# Side-chain swaps in a minibinder against a Pseudonocardiaceae SH3 domain-containing protein

The target was an SH3 domain-containing protein from Pseudonocardiaceae.

Target sequence: MRTRRIVQASLVSAAMAGSALFVGGQASGSAPAPADKPAGPSIMDCSHDHSNKDSGEGRVDADWLRYRVGPHTSCAALGQEPRGTLIYYHCFVGDFPNSWTWGRVSGTNKQGWFADRYLSDDGARKRC

Starting binder: QEEDAAPEKTMSFEFSYTLSDGKTTETVDQDLDLPEDMNEENMEQTINAIIDIVEDQYGGKYEDQLEEMREKMREKMSEKMKEYLQ

Computed backbone of the complex, before any changes:
Amino acid sequence: MRTRRIVQASLVSAAMAGSALFVGGQASGSAPAPADKPAGPSIMDCSHDHSNKDSGEGRVDADWLRYRVGPHTSCAALGQEPRGTLIYYHCFVGDFPNSWTWGRVSGTNKQGWFADRYLSDDGARKRC
Amino acid sequence: QEEDAAPEKTMSFEFSYTLSDGKTTETVDQDLDLPEDMNEENMEQTINAIIDIVEDQYGGKYEDQLEEMREKMREKMSEKMKEYLQ
């Protein structure tokens, strides 16, 4: 059973707070974000690196599960596989239940991002 | 509705291209479900992912043709997106 990503230690979050700065502005009131940064539509990023770091495997646990070019449901689907299909896992991104595993369908060259919540053991155990 | 098991509104896209090194040929066939609201950045990401999978599958054997395949895929996918936005 895969432990959920527990923890980590990290404190590093330094986030670099770089924040933005307050230069400029006129700040008399508190300033909101600069006007030149529009809040445009959310663009889902369908590009993410992956590498074969995990020797685990699991099976589709939904009647049909799509695999996609990127780790979001807004990314194009390359295909779908039925329940029970064996997938060899490479690595995952995100945090369960919204995490995704890049994997390859056993016996084929079909590859892509599978949503972990529909994999029988919640997907890969090594982060990409 | 961000669920992967339920169909989203999508448009079907088919693409086929033949790679050849002068002695052997391989056909790349892709049947994709593209999201209806795909923008140009997502289109390029989709094309890049497909090119990477094909390049990995054949080990660089058809490297000289992958750029042409990318351009053809871009052209056809752009046409599909324009048609759908009508």
């Amino acid at each position: 059973m895969r432990t959920r990503r527990i923890v980590q230690a990290s404190l590093v979050s330094a986030a670099m707070a770089g924040s933005a700065l307050f230069v400029g502005g006129q700040a008399s009131g508190s300033a909101p974000a600069p006007a030149d940064k529009p809040a445009g539509p959310s663009i889902m990023d369908c590009s993410h690196d992956h590498s074969n770091k995990d020797s685990g495997e699991g099976r589709v646990d939904a009647d049909w599960l799509r695999y996609r070019v990127g780790p979001h449901t807004s990314c194009a689907a390359l295909g779908q596989e039925p329940r029970g299909t064996l997938i060899y896992y490479h690595c995952f991104v995100g945090d369960f239940p919204n995490s995704w595993t890049w994997g390859r369908v056993s016996g084929t060259n079909k590859q892509g991002w599978f949503a972990d919540r529909y994999l029988s053991d919640d997907g890969a155990r090594k982060r990409c | 509705q961000e669920e992967d098991a339920a169909p989203e509104k999508t448009m079907s896209f088919e693409f086929s291209y033949t790679l050849s090194d002068g002695k052997t040929t391989e056909t790349v066939d892709q049947d994709l479900d593209l999201p209806e609201d795909m923008n140009e950045e997502n289109m390029e990401q989709t094309i890049n992912a497909i090119i990477d999978i094909v390049e990995d599958q054949y080990g660089g054997k058809y490297e000289d043709q992958l750029e042409e395949m990318r351009e053809k895929m871009r052209e056809k996918m752009s046409e599909k997106m324009k048609e759908y936005l009508q």

All structures and binding effects described here came from computation, not from experiment.

## Round 1: A6Q and L32I

Swapping in A6Q and L32I lowered predicted affinity relative to the starting design, which served as the reference. The binder's loop residue Ala6 had only grazed target Arg66, while Leu32, in its second strand, had rested against target Leu78. Isoleucine branches nearer the backbone and may have fitted less well, but the variant could not be placed reliably on the target.

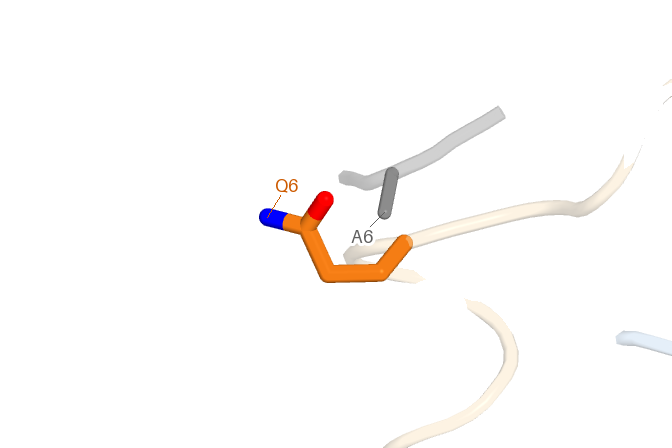
A6Q overlaid on the earlier pose, with the old side chain gray, the new one orange, and no target residue (otherwise blue) near enough to draw. Dashes in these pictures mark polar contacts in a single prediction; the text counts only contacts that most of the models share.

## Round 2: A6Q, P35S and T46L

With A6Q, P35S and T46L, predicted affinity fell sharply. In the reference, Pro35 of the second strand lay against target Ala76, and Thr46 of the first helix against target Val69. Serine gave up proline's rigid, nonpolar ring and leucine added bulk, but without a dependable pose neither could be blamed.

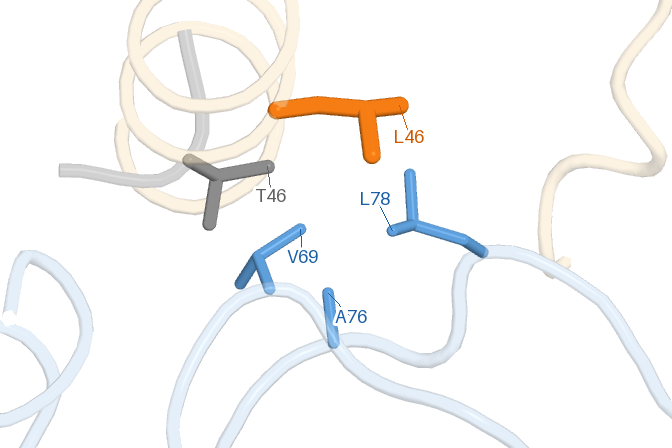
T46L with target Val69, Ala76 and Leu78.

## Round 3: P35M and Q45E

The pair P35M and Q45E was expected to reduce affinity greatly. Binder Gln45, in the first helix, had hydrogen-bonded to the backbone of target Cys46 and contacted Ser47. Glutamate may have been repelled by the target's nearby Asp45, and flexible methionine may have replaced proline poorly against Ala76. The variant's position remained uncertain.

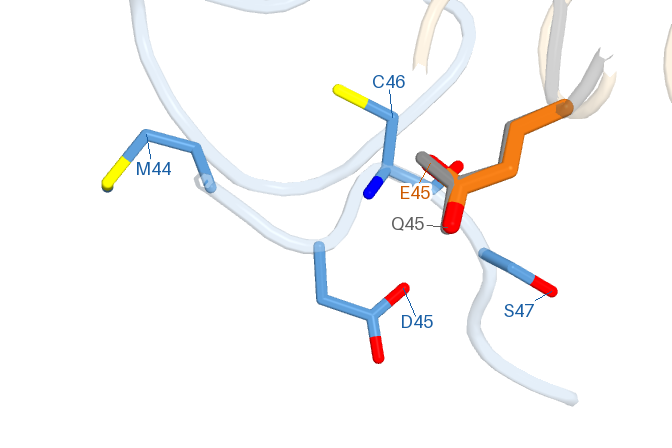
Q45E overlaid on the earlier pose, beside target Met44, Asp45, Cys46 and Ser47.

## Round 4: E2H and P35W

Predicted affinity dropped steeply after E2H and P35W. Binder Glu2 had made no lasting contact, so suspicion fell on the large tryptophan replacing proline against target Ala76. No trustworthy pose emerged to test that inference.

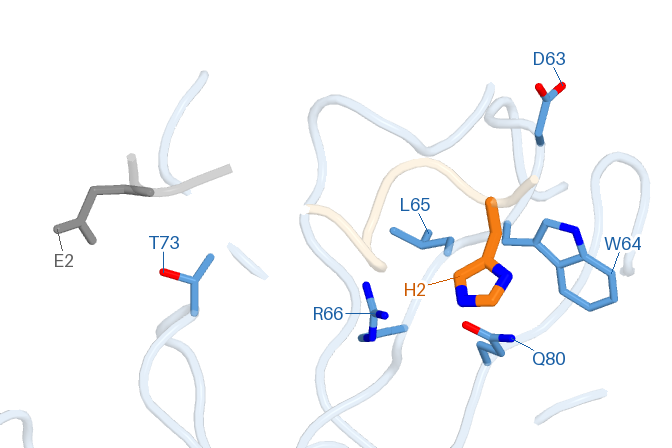
E2H overlaid on the earlier pose, with target residues including Trp64, Leu65 and Arg66.

## Round 5: P7V, L34Q and A49L

Together, P7V, L34Q and A49L brought a large fall in predicted affinity. Binder Pro7 had lacked a stable partner, Leu34 had brushed target Ala76, and Ala49, in the first helix, had sat against target Val69. Leucine may have been too long there, or a polar residue at position 34 may have unsettled the binder's fold. The complex was too uncertain to decide.

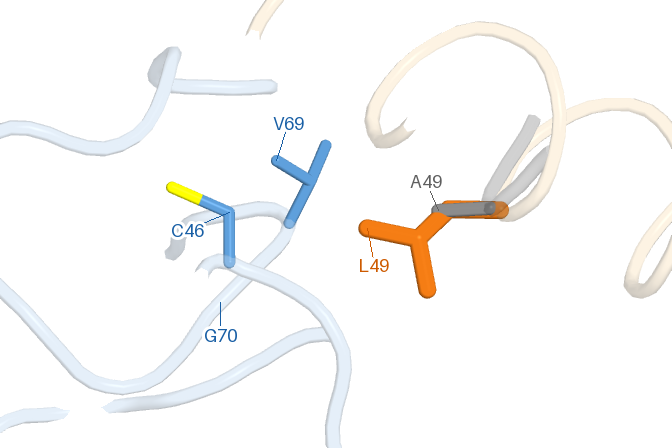
A49L overlaid on the earlier pose, with target Cys46, Val69 and Gly70.

## Round 6: A49E and D56T

A49E with D56T was also expected to reduce affinity substantially. Binder Asp56 had scarcely reached target Gln111, whereas Ala49 had directly contacted Val69. Placing a carboxylate against that hydrophobic side chain seemed the likelier penalty, although no reliable binding mode was found.

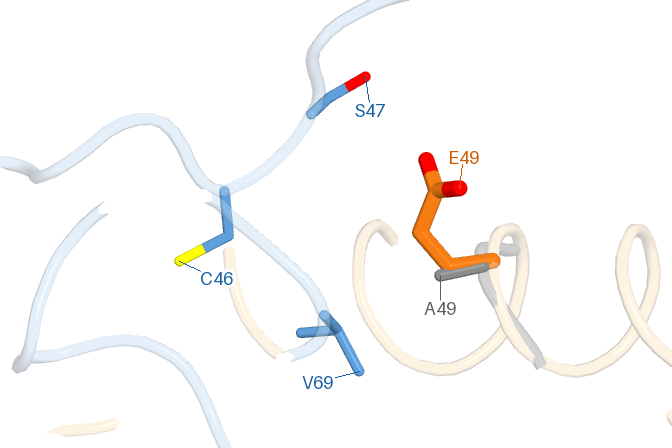
A49E overlaid on the earlier pose, with target Cys46, Ser47 and Val69.

## Round 7: D4A and D33E

Predicted affinity rose sharply with D4A and D33E, and this variant became the reference. In the binder's N-terminal loop, Ala4 kept the packing against target Leu65 and Tyr118, but lost Asp4's salt bridge to Arg68 and backbone hydrogen bond to Arg66. In the second strand, Glu33 preserved the main-chain hydrogen bond with target Ala77 and now also packed against Ala77 and Arg66, forming a salt bridge with the latter.

Elsewhere, binder Ile50 gained contact with target Leu78, and Ile53 with Gln111. The longer side chain at position 33 may have helped seat the binder, but the contributions of the two swaps were not separated.

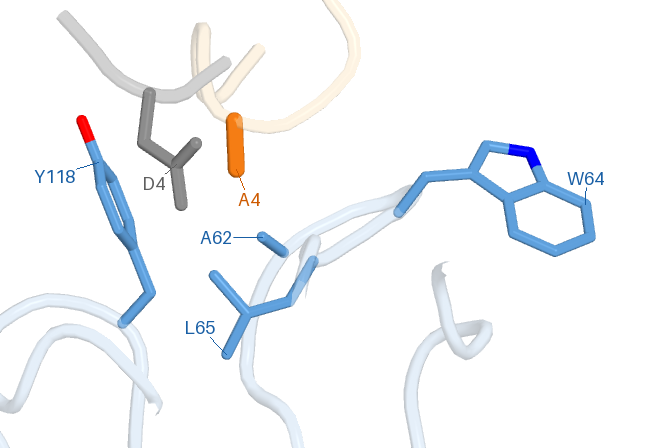
D4A with target Ala62, Trp64, Leu65 and Tyr118, the old binder overlaid on the new pose.

## Round 8: N42M and Q45H

Introducing N42M and Q45H made predicted affinity fall markedly. Binder Asn42, in the first helix, had hydrogen-bonded to the backbone of target Met44; methionine leaned on Ser74 instead. His45 still contacted target Cys46 and Ser47, but lacked the hydrogen bonds that Gln45 made in this reference to Asp45 and the Cys46 backbone. The binder moved, and its Asp56 lost a hydrogen bond to target Gln111. Packing apparently could not replace these polar contacts.

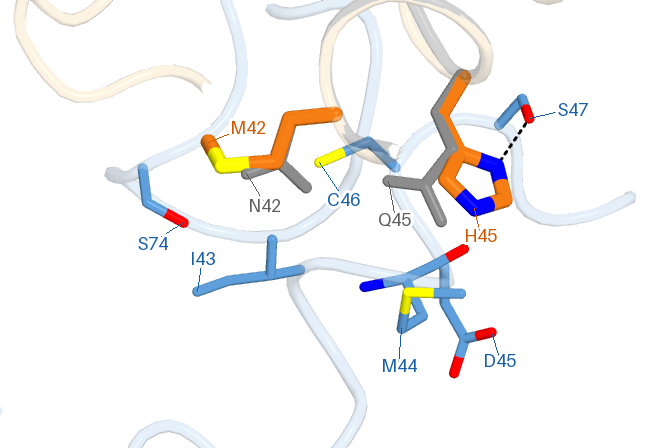
Q45H and N42M with target Ile43 to Ser47 and Ser74, the old binder overlaid on the new pose.

## Round 9: E3Q, A6G and L34D

E3Q, A6G and L34D were expected to reduce affinity severely. Binder Glu3 and Leu34 had only skimmed target Tyr118 and Ala76, respectively, and Ala6 had no consistent contact, so the old contacts explained little. Aspartate is poorly suited to strands and may have disturbed this one, but the variant had no credible pose.

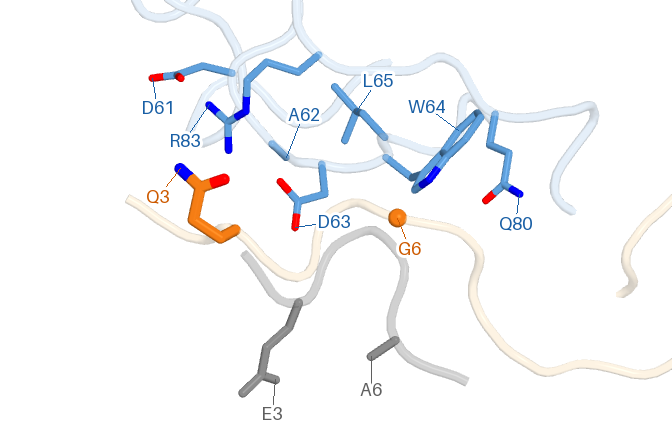
E3Q and A6G overlaid on the earlier pose, with target residues including Asp63, Trp64 and Leu65.

## Round 10: E3D, A5N and A49V

The combination of E3D, A5N and A49V was expected to enhance affinity and was carried forward as the reference. Binder Val49 retained alanine's contact with target Val69 and also reached Trp102. The loop swaps exchanged faint contacts: position 3 went from target Tyr118 to Trp64 and Arg66, and position 5 from Arg66 to Thr73 and Tyr118. The hydrogen bond between binder Asp56 and target Gln111 disappeared.

Valine's extra hydrophobic contact offered the most plausible explanation, though it was not tested alone. Set beside the leucine and glutamate variants, it suggested room for a compact nonpolar group.

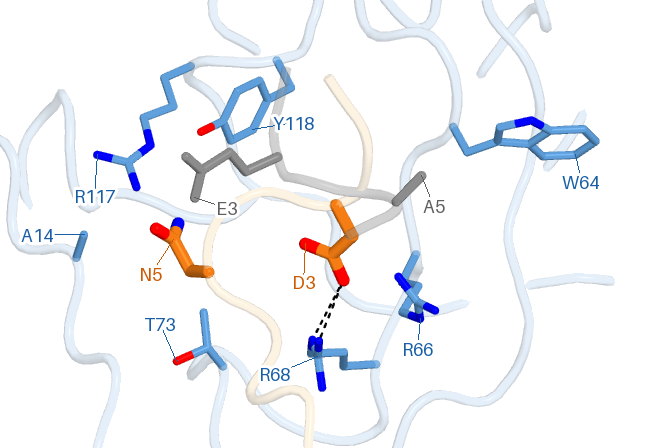
A5N and E3D with target residues including Trp64, Arg66, Thr73 and Tyr118, the old binder overlaid on the new pose.

## Round 11: E2D, E36L and Y84L

E2D, E36L and Y84L left predicted affinity essentially unchanged, and the reference was kept. Binder position 2 traded marginal contacts with target Ala62 and Trp64 for one with Tyr118, while positions 36 and 84 never steadily engaged the target. The pose changed and binder Gln30 gained a hydrogen bond to the backbone of target Leu78, without evident benefit.

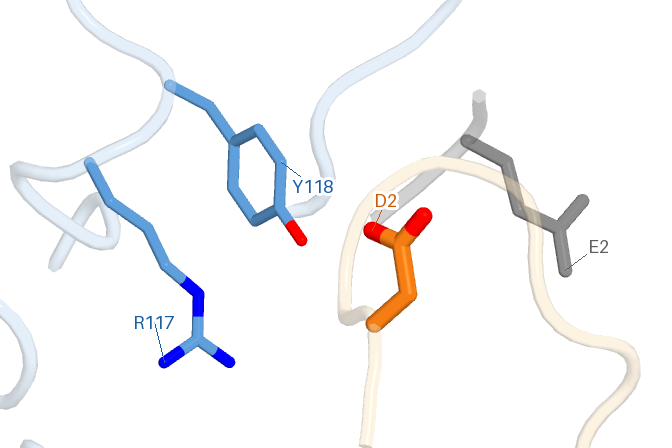
E2D with target Arg117 and Tyr118, the old binder overlaid on the new pose.

## Round 12: E2N and A4G

Predicted affinity held roughly level with E2N and A4G, so neither was adopted. Binder Asn2, like the glutamate before it, grazed target Trp64. Gly4 replaced alanine's packing on target Tyr118 with light contacts to Leu65, Ala115 and Tyr118, suggesting that the methyl group mattered little.

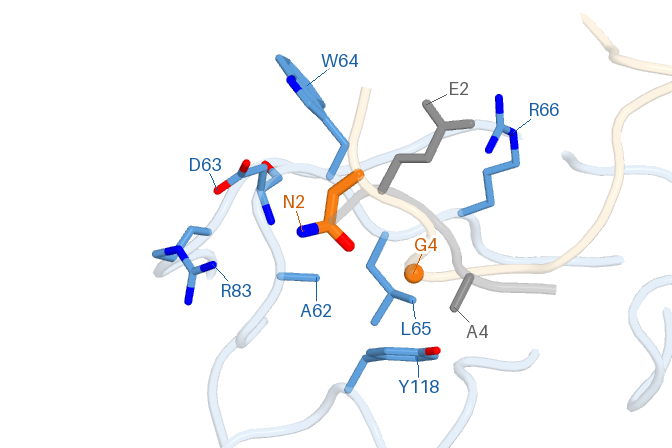
A4G and E2N with target residues including Trp64, Leu65 and Tyr118.

## Round 13: E36D, Q45E and I53T

A steep fall in predicted affinity followed E36D, Q45E and I53T. Binder position 36 remained uninvolved. Glu45 kept the hydrogen bond to the target's Cys46 backbone, but a like-charge approach to Asp45 replaced the hydrogen bond to that residue. Ile53, in the first helix, had packed against target Trp102 and Gln111 and made a backbone hydrogen bond to Asn109; the smaller, polar threonine held none of these. The binder shifted, bringing its Val49 against target Ser47. Both repulsion and lost packing probably contributed.

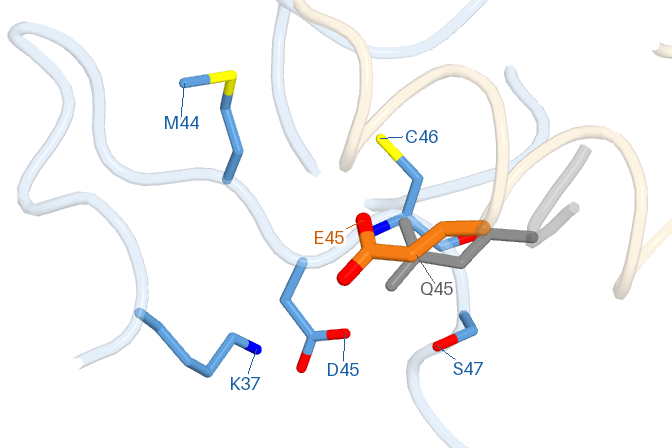
Q45E with target Lys37, Met44, Asp45, Cys46 and Ser47.

## Round 14: E33L, Y84H and L85N

With E33L, Y84H and L85N, predicted affinity hardly moved, and the reference stood. Binder Leu33 lost the salt bridge to target Arg66 and the packing on Ala77, yet still lay against Arg66 and kept the main-chain bond to Ala77. Positions 84 and 85, in the second helix, had no steady partners before or after. Reaching Arg66 therefore seemed more important than pairing with its charge.

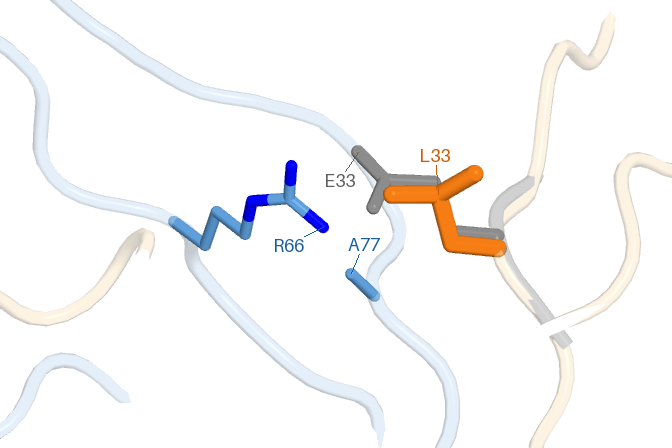
E33L with target Arg66 and Ala77.

## Round 15: A4G and N42Q

A4G and N42Q were expected to have little effect on affinity and were not retained. Binder Gly4 again gave up packing on target Tyr118, this time brushing Trp64, Leu65 and Arg66. Asn42 only grazed target Met44 and Cys46 in this reference, and glutamine, another amide, did the same.

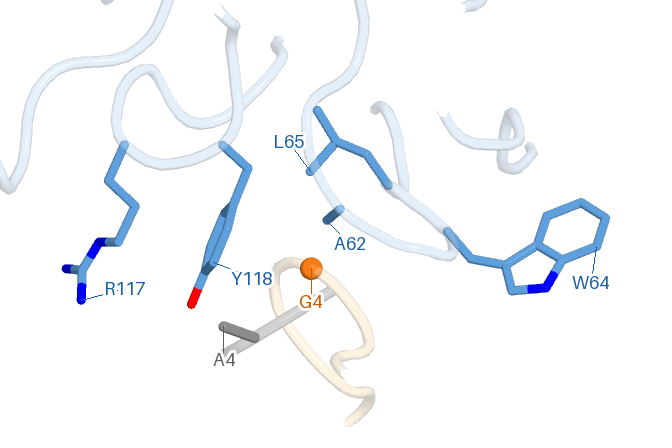
A4G with target Ala62, Trp64, Leu65, Arg117 and Tyr118.

## Round 16: E2N and N42Q

Pairing E2N with N42Q made no appreciable difference to predicted affinity, leaving the reference in place. Binder position 2 drifted from target Ala62 and Trp64 toward Arg66, and Gln42 added Ser74 to its neighbors Met44 and Cys46. All these contacts were slight, consistent with peripheral roles.

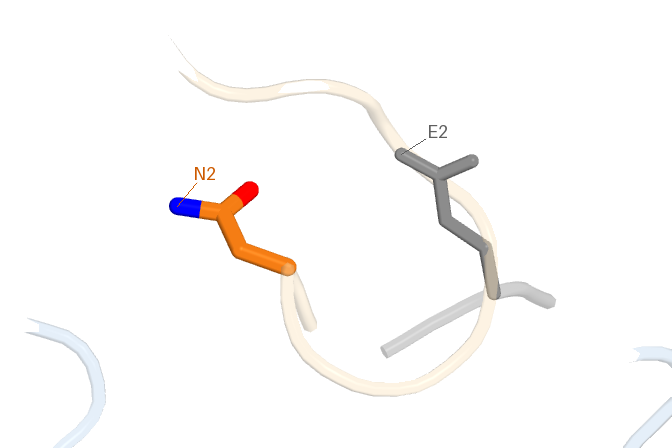
E2N, with the old binder overlaid on the new pose and no target residue near enough to draw.

## Round 17: P35L, Q45R and L85N

Predicted affinity fell heavily with P35L, Q45R and L85N. Binder Leu35 rested on target Ala77, whereas proline had contacted Ala76, and position 85 remained uninvolved. Arg45 lost glutamine's hydrogen bonds and merely brushed target Cys46, Val69 and Ser74 as the binder repositioned. Although opposite in charge to target Asp45, it formed no salt bridge, suggesting that glutamine's size and bonding geometry mattered more than charge complementarity.

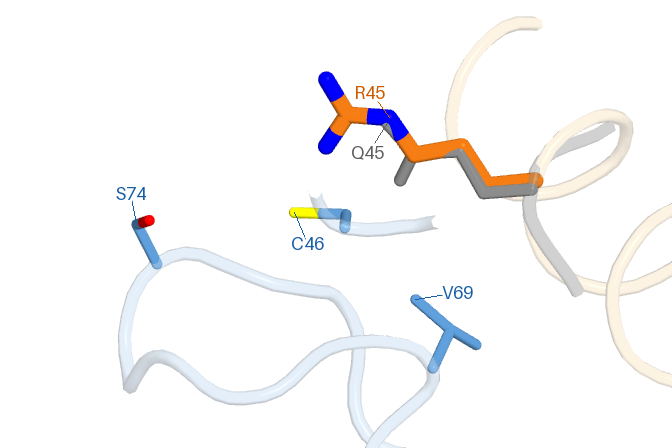
Q45R with target Cys46, Val69 and Ser74, the old binder overlaid on the new pose.

## The resulting design and the target's preferences

The best design came from round 10 and carried E3D, D4A, A5N, D33E and A49V. Its interface was modelled with confidence, and its predicted affinity was far above that of the starting binder.

Final binder: QEDANAPEKTMSFEFSYTLSDGKTTETVDQDLELPEDMNEENMEQTINVIIDIVEDQYGGKYEDQLEEMREKMREKMSEKMKEYLQ

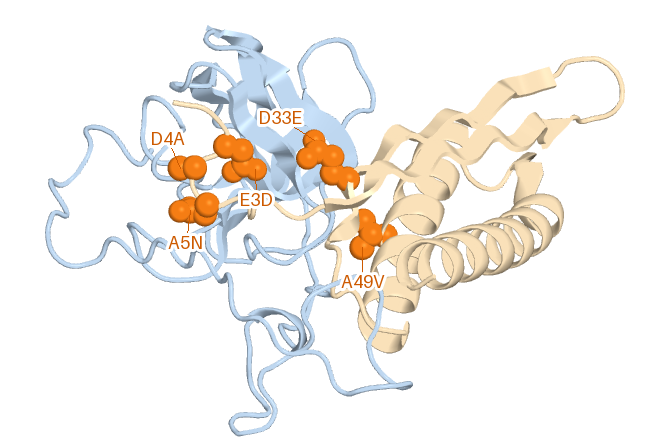
The final complex, with the target pale blue, the binder pale orange and the side chains that differ from the start as orange spheres.

The predictions favored an interface carried by the binder's second strand and first helix. On the strand, Leu32 met target Leu78, Pro35 met Ala76, and position 33 bonded through its backbone to Ala77, with either glutamate or leucine reaching Arg66. On the helix, Gln45 supplied a neutral amide for target Asp45 and the Cys46 backbone. Binder Thr46, Val49, Ile50 and Ile53 covered target Val69, Leu78 and Trp102, with compact hydrophobic side chains apparently suiting positions 49 and 53, and Gln57 hydrogen-bonded to target Asn109. A small residue sufficed at binder position 4, near target Tyr118, while positions 2, 36, 84 and 85 tolerated change.

The predictions argued against replacing binder Pro35 or Gln45, introducing polar residues at 34 or 53, or placing long or charged side chains at 49. Because swaps were always made in combination, these cautions remained inferences, best supported at positions 35 and 45, where every replacement accompanied a large fall in predicted affinity.